Scientist: The site on YbiH, a putative HTH-type transcriptional regulator from Fundidesulfovibrio, mixes nonpolar patches with charged side chains. How does a binder cover the patches without leaving those charges cut off from water and unpaired?

The target sequence is: MLQANEHDETKQRLLDAAGEAFAAKGYHRATIREICSRAGANVASVNYHFGGKKGLYKALLEHCHQESLRRHPPGSLQAQAGPEEALRVFVRSMLDRNLGEGRPTWLSRLMARELSDPSPALENVARASILPNVDRLAAIVARIMDLPGDSPLARRCALSVVGQCLHFCRSKPVIEIVCPGVTYDSQGLDEITNHIVRFSLAALRGLAQEGTA

The starting minibinder, 92 residues long, is: MSEELTEEQKEELRRKVEEVVDFIFDYARRKGFDLSSLRAGYGPRNPEVALLATDKMIEIASKYPTSQAGEAYMYLRELMRELVGERLERES

Co-folded model of the target and the binder:
């Protein structure tokens, strides 16, 4: 029905406008009036679709989570390859998720704001998305290092791998200046992936040898 | 704000984890792994099995909205530890 399509389009415009406003100003400073103005919608639309500002913010984070799952479905990392290939696939998928074409530019700013000034919403994202991915990576790393699957060392190393991925994603404007040979097209992302994997394997293997007890 | 899991959802998650436990014990037997290596805090000590179990838990939790997915994943981790431990005791 045309009316149902208009409501879906309005809901989507409100989510996009909310993303821009919350990323720029944070939850408290962003106003429903500003969001509605940007979306071309009236204030009643936010109440109708989302139950208010808090509901809109919750729906925005759920929307971002759903989009992440659509782009990187569960099981995409279940290849029968060895742990080194699993690491490479993990790293590349993390770069793709954070740098993929069509990804709203405000999403990176929103995540950076949440990390700098955490809200209860960050805890939900951490438990729903970050923790499972760290668990997966820690298991991959533990296999590379011949450590138990629940090893604290493997988990710390997994966080270091994540740190490298996020650095290349979040510092792209600076990296393009200080290291202009680094590119972000498909071949460039392959080269970044190969670098992170190679660097990480050298470190993981070195630490595994130190930890011979 | 997170939403609590219903008792019905907890029962469904328990059934799903029981299937995962059956799978990883069967996998470990086929591979000749020491079954005691399946005991662990956040997943099996055997890192190959830990990866498989984690992937299955991620798949199960992914079917929940963000308001519940985190709680679902945390509950799956707890259930995995519990059910693996129970299975090892029964088979000792």
């Amino acid at each position: 029905m045309l009316q149902a399509n208009e409501h879906d389009e309005t809901k989507q415009r409100l989510l996009d406008a909310a993303g821009e406003a919350f990323a720029a100003k944070g939850y408290h400073r962003a106003t429903i009036r500003e969001i509605c103005s940007r979306a071309g919608a009236n204030v009643a639309s936010v109440n109708y679709h989302f139950g208010g500002k808090k509901g809109l913010y919750k729906a925005l984070l759920e929307h971002c989570h759903q989009e992440s799952l659509r782009r990187h479905p569960p099981g995409s990392l279940q290849a029968q390859a060895g742990p080194e290939e699993a690491l490479r696939v993990f790293v590349r998928s993390m770069l793709d998720r954070n740098l993929g074409e069509g990804r709203p530019t405000w999403l990176s700013r929103l995540m950076a704001r949440e990390l700098s000034d955490p809200s209860p919403a960050l805890e939900n994202v951490a438990r729903a998305s970050i923790l499972p991915n760290v668990d997966r990576l820690a298991a991959i790393v533990a296999r590379i290092m011949d450590l138990p699957g629940d090893s604290p060392l493997a988990r710390r190393c997994a966080l270091s791998v994540v740190g490298q991925c996020l650095h290349f994603c979040r510092s792209k404007p600076v990296i393009e200046i200080v290291c202009p040979g680094v590119t972000y097209d498909s071949q460039g992302l392959d080269e970044i992936t190969n670098h992170i994997v190679r660097f990480s394997l050298a470190a993981l293997r070195g630490l595994a040898q130190e930890g011979t007890a | 704000m997170s939403e609590e899991l219903t008792e019905e959802q907890k029962e469904e998650l328990r059934r799903k984890v029981e299937e995962v436990v059956d799978f990883i014990f069967d996998y470990a037997r086929r591979k000749g792994f020491d079954l005691s290596s399946l005991r662990a805090g956040y997943g099996p000590r055997n890192p190959e099995v830990a990866l498989l179990a984690t992937d299955k838990m991620i798949e199960i939790a992914s079917k929940y909205p963000t308001s519940q997915a985190g709680e679902a994943y945390m509950y799956l981790r707890e259930l995995m530890r519990e059910l693996v431990g129970e299975r090892l005791e029964r088979e000792s």

Colleague: The structures and effects here all come from computation, and none has been checked by experiment. The binder starts out using mainly its second and third helices. Its L51 lies against target R136, A139 and I140, and its Y73 against L131, P132 and D135. Binder D55 and R77 form salt bridges with target R136 and D135, respectively. Each mutant is compared with the working design, meaning the best so far.

Scientist: What does P47T do, near the start of the binder's second helix?

Colleague: Predicted binding is weaker. Threonine touches target A142 and R143 just as proline does, though binder L51 loses target A139 and some contacts appear elsewhere. A side chain that branches close to the backbone may suit this helical turn less well.

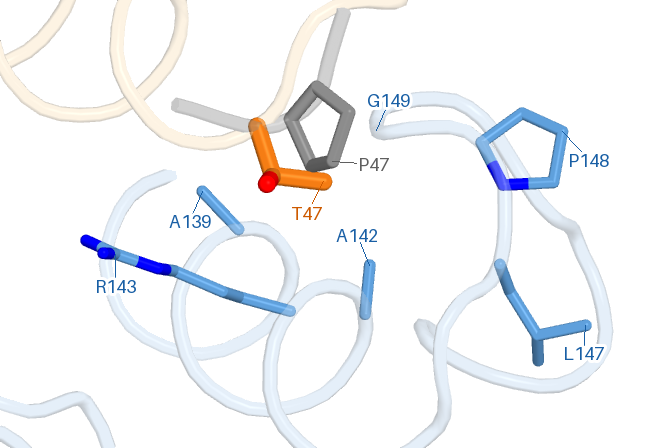
P47T is shown with the old side chain in gray, the new one in orange and target residues, including A142 and R143, in blue. Each close-up shows one of several predicted models, with close polar atoms joined by dashes; the description keeps to bonds found in a majority of the models.

Scientist: And R45W, in the loop before that helix?

Colleague: The predicted effect is strongly negative. The backbone hydrogen bond to target G149 survives, but tryptophan rests on G149 where arginine rests on P148. The rigid ring may be unable to follow this target loop as a flexible, charged chain can.

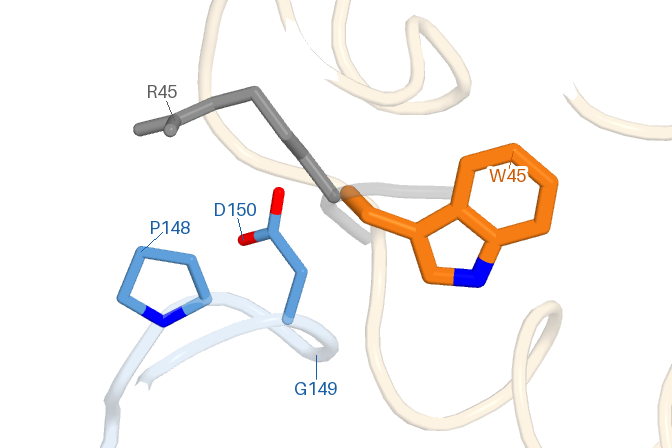
R45W is shown beside target P148, G149 and D150.

Scientist: What about M1F, at the binder's N-terminus?

Colleague: Predicted binding is stronger, and F1 joins the working design. Methionine only grazes target K58, whereas phenylalanine settles against K54, Y57, K58, P120 and A121. The ring probably covers nonpolar surface there, including the lysines' carbon chains, although contacts also shift around binder L51 and L52.

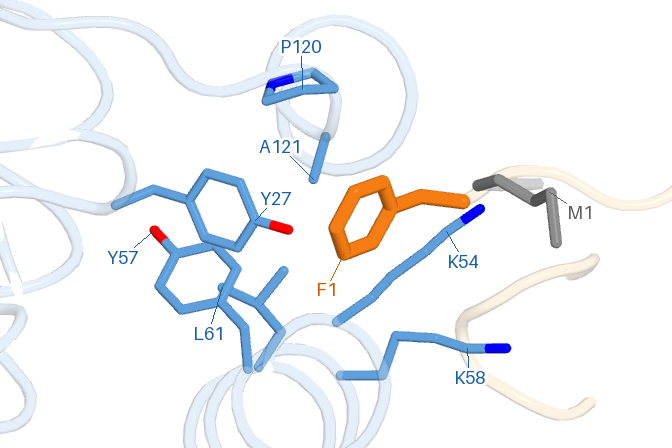
M1F appears with target K54, Y57, K58, P120 and A121.

Scientist: How does P47E fare?

Colleague: It makes predicted binding much weaker. Glutamate keeps the contact with target R143 but loses A142, and forms no salt bridge with the arginine. It seems to give up close packing for a charge that finds no partner.

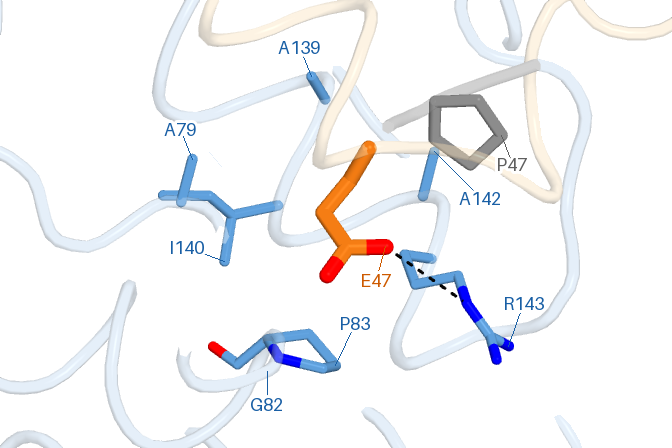
P47E is drawn near target A139, A142 and R143.

Scientist: What happens with A69S, in the binder's third helix?

Colleague: Predicted binding is essentially unchanged, so alanine stays. Either residue just brushes target H65 and A128, and the added hydroxyl makes no new bond to the target.

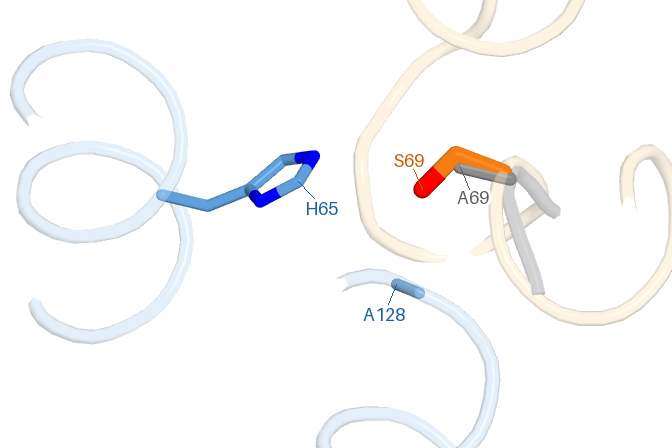
A69S is shown with target H65 and A128.

Scientist: And D55N, in the second helix?

Colleague: This substitution has a negative predicted effect. Aspartate touches target P74, hydrogen-bonds to the backbone of G75 and forms a salt bridge with R136. Neutral asparagine has only a hydrogen bond to R136, and binder L51 also loses target L77 and Q78. The cost may come from this wider loosening as well as the lost charge.

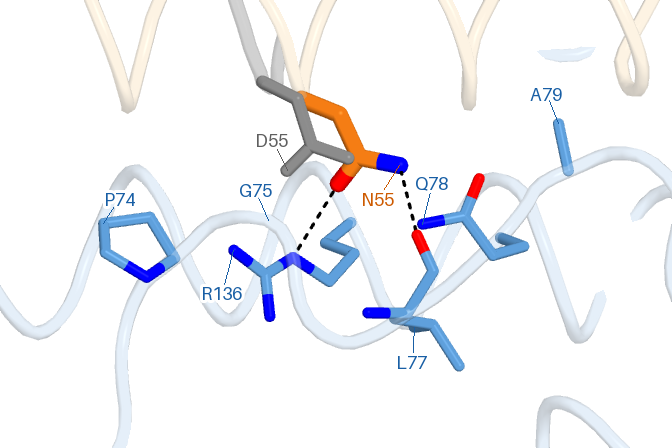
D55N appears among target P74, G75, L77, Q78 and R136.

Scientist: What does G70M do in the third helix?

Colleague: Predicted binding is far weaker. Glycine hardly meets target R127 and A128, while methionine presses against them and N124. However, binder E71 loses its salt bridge to R127, and binder F1 loses target Y57 and P120. I infer that the added bulk nudges the binder out of position, so extra local contact need not help.

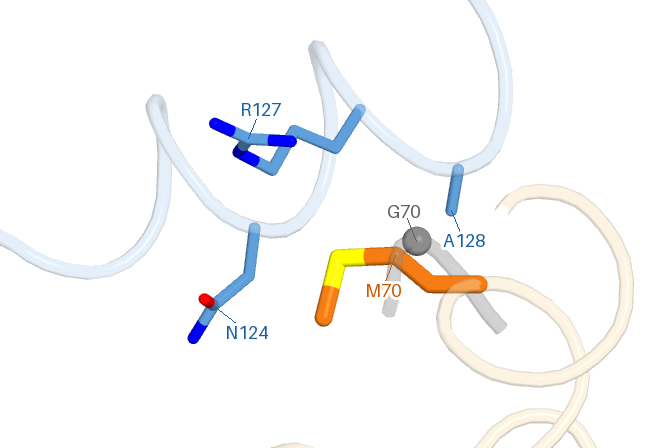
G70M is drawn beside target N124, R127 and A128.

Scientist: How about P47Q?

Colleague: The predicted effect is large and negative. Glutamine retains target A142 and R143 and reaches L147, hydrogen-bonding to its backbone. Elsewhere, binder L51 and L52 trade target Q78 for other neighbors. These contacts don't explain so large a drop, though confining a long, flexible side chain may be costly.

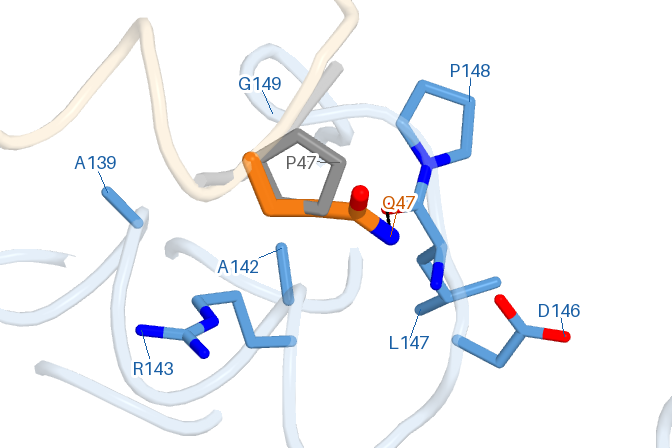
P47Q is shown near target A142, R143 and L147.

Scientist: What comes of A69D?

Colleague: Weaker predicted binding. Aspartate, like alanine, only skims target H65 and A128, and binder L51 loses target L77. A carboxylate here may lose some of its surrounding water without gaining a salt bridge in return.

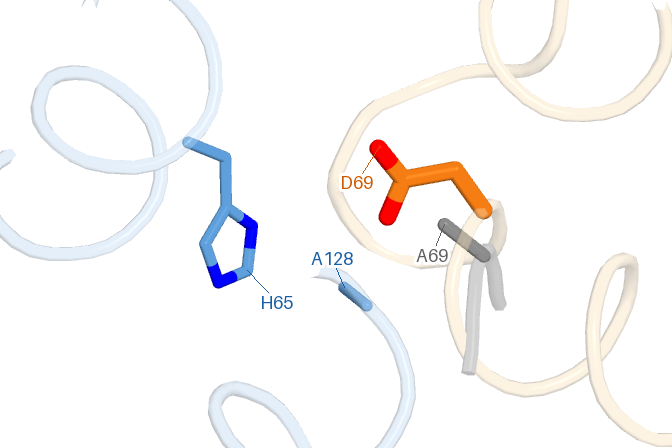
A69D appears next to target H65 and A128.

Scientist: And T66F, in the loop before the third helix?

Colleague: The predicted effect is positive, so the working design now carries F66 along with F1. Threonine touches and hydrogen-bonds to target E62, with a backbone hydrogen bond to N124. Phenylalanine has backbone hydrogen bonds to both, and nestles against target L61, E62, H65, V125 and A128. The ring likely fills a partly nonpolar space between target helices that threonine is too small to cover.

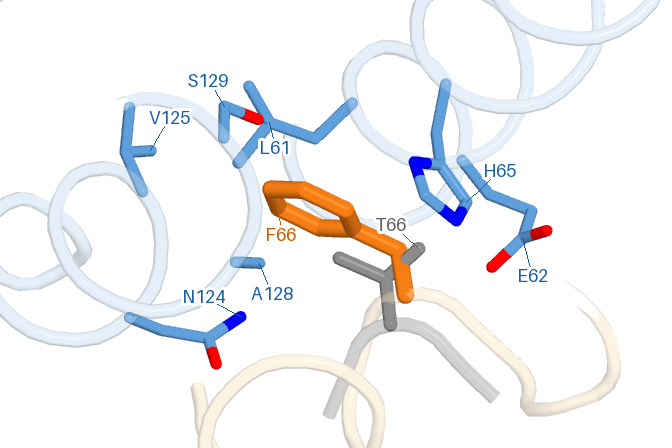
T66F is drawn among target L61, E62, H65, N124, V125 and A128.

Scientist: What does A69S do with F66 in place?

Colleague: This time predicted binding is weaker. Serine still makes the same glancing contact as alanine with target H65 and A128. Farther off, binder F1 loses target Y27, K54 and Y57, while binder L51 and D55 gain contacts. That suggests a shift in how the binder sits, and shows that a substitution's effect can depend on the rest of the sequence.

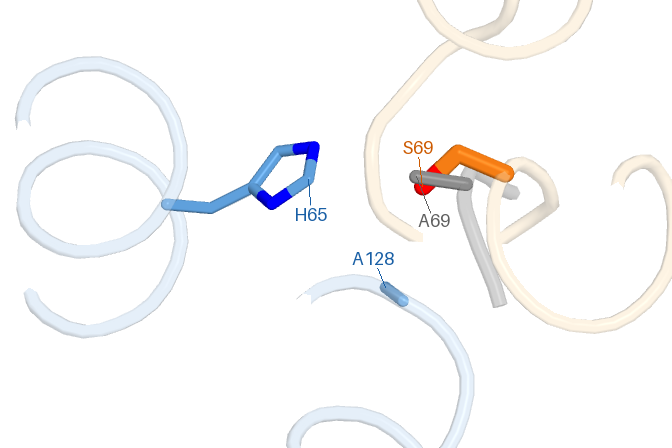
A69S is shown beside target H65 and A128.

Scientist: What about Y42F, in the loop leading to the second helix?

Colleague: The predicted effect is neutral, and tyrosine stays. Both rings lie against target D150 and R155, so the hydroxyl appears to add little.

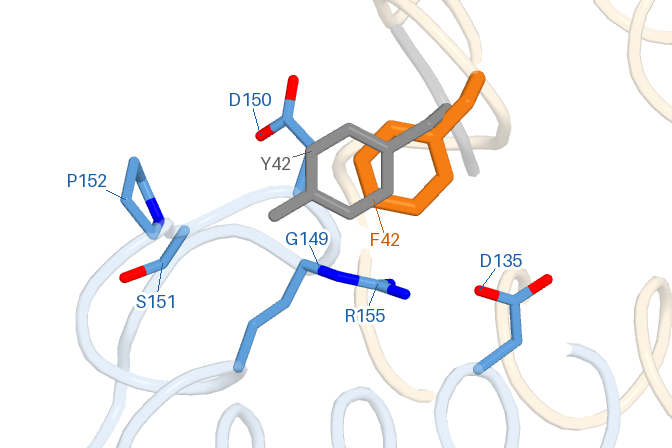
Y42F appears with target D150 and R155.

Scientist: And F1M, which restores the original N-terminal residue?

Colleague: Predicted binding hardly changes, and the working design keeps F1. Methionine now reaches target Y27, K54, Y57, P120 and A121, missing only phenylalanine's contact with K58. Perhaps F66 positions the binder so that either nonpolar side chain can occupy this patch.

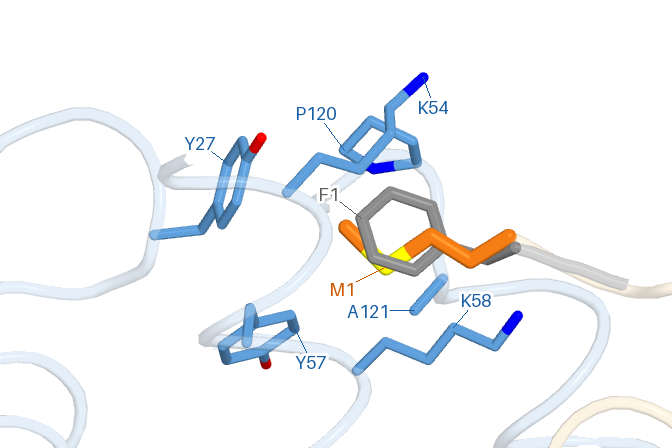
F1M is drawn among target Y27, K54, Y57, K58, P120 and A121.

Scientist: How does L52I fare in the second helix?

Colleague: It leaves predicted binding about the same, so leucine remains. Neither isomer makes lasting contact with the target in this design, which probably explains the indifference.

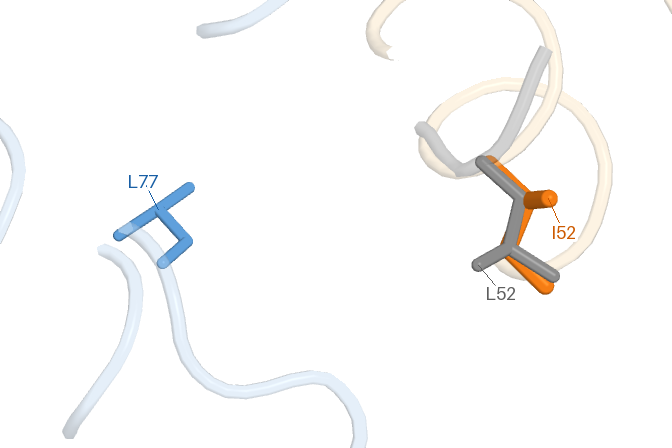
L52I is shown with target L77.

Scientist: What happens with F66Y?

Colleague: There is no appreciable predicted effect, and F66 is retained. Tyrosine preserves the ring's packing and the backbone hydrogen bonds, and adds a hydrogen bond to target S129. That bond may merely repay the cost of taking the hydroxyl out of water.

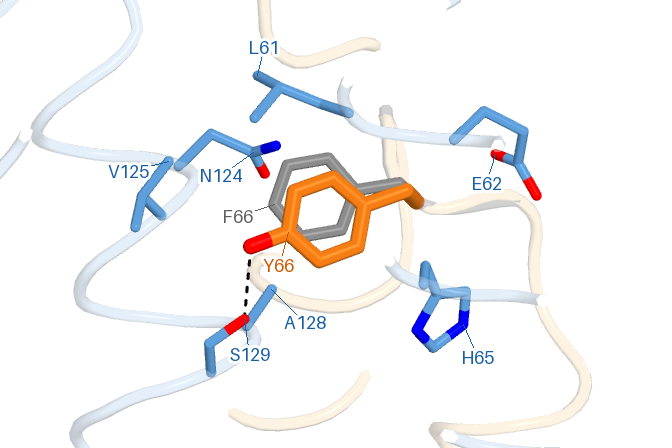
F66Y appears beside target L61, H65, V125, A128 and S129.

Scientist: And D55S?

Colleague: This mutant's predicted binding is about level with the working design's, so aspartate stays. Serine gives up the salt bridge to target R136 and touches L77 instead, while binder E71 loses its bridge to target R127. Neither pairing seems essential here. Serine may fit better than asparagine, but the D55N mutant lacks F66, so the comparison is indirect.

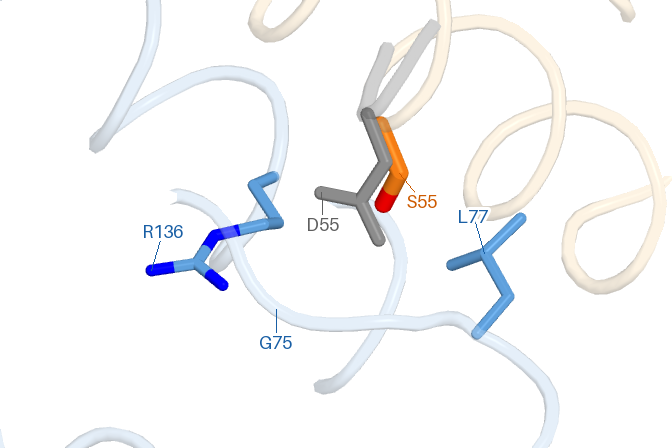
D55S is drawn near target G75, L77 and R136.

Scientist: What does P47A do?

Colleague: Predicted binding holds steady, and proline is kept. Alanine touches the same target residues, A142 and R143, though binder L51 loses target L77. Set beside threonine, glutamate and glutamine, this suggests that being compact and nonpolar matters more than proline's ring.

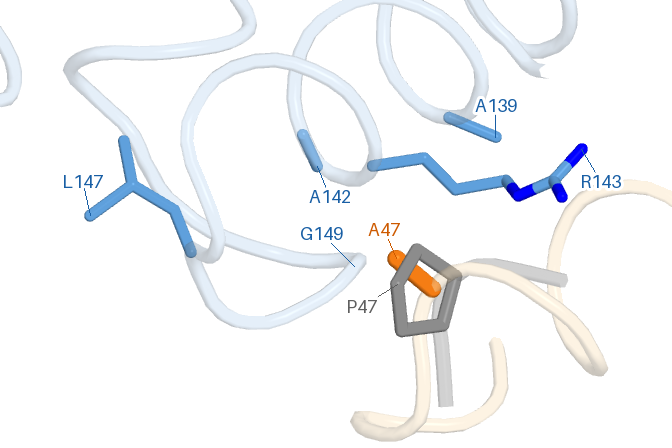
P47A is shown next to target A139, A142 and R143.

Scientist: Which design comes out best overall?

Colleague: The one carrying M1F and T66F. Its predicted binding is much stronger than the starting design's, and its interface is modelled with confidence.

Its sequence is: FSEELTEEQKEELRRKVEEVVDFIFDYARRKGFDLSSLRAGYGPRNPEVALLATDKMIEIASKYPFSQAGEAYMYLRELMRELVGERLERES

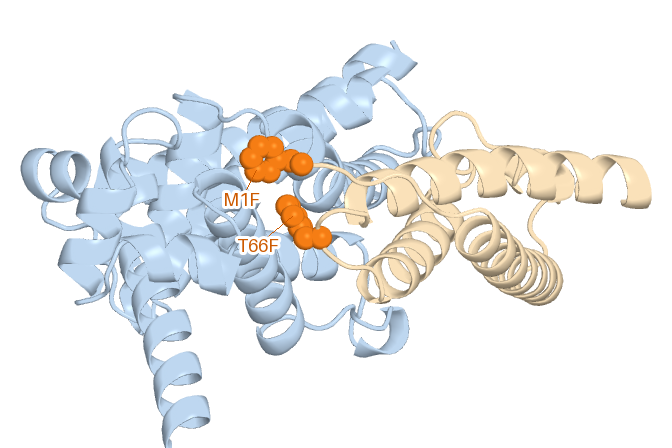
The whole final complex has the target in pale blue and the binder in pale orange, with binder F1 and F66 as orange spheres.

Scientist: So what does this target want from a binder?

Colleague: The predictions favor covering its nonpolar patches from the binder's loops. That means an aromatic ring at binder position 66, phenylalanine or tyrosine, against target L61, H65, V125 and A128. It also means phenylalanine at position 1, against target Y57, P120 and A121, though methionine does as well once F66 is present. They favor proline or alanine at 47, arginine over tryptophan at 45, and small residues where the third helix nears target A128, namely alanine at 69 and glycine at 70.

Binder L51, T54, I58, Y73 and R77 carry the middle of the modelled interface, combining packing with polar bonds from Y73 and R77 to target D135, although no substitution probes them. Position 55 accepts aspartate or serine, while 42 and 52 tolerate conservative changes. The predictions argue against threonine or long polar chains at 47, asparagine at 55, polar replacements at 69 and bulk at 70, even when the new side chain touches more of the target.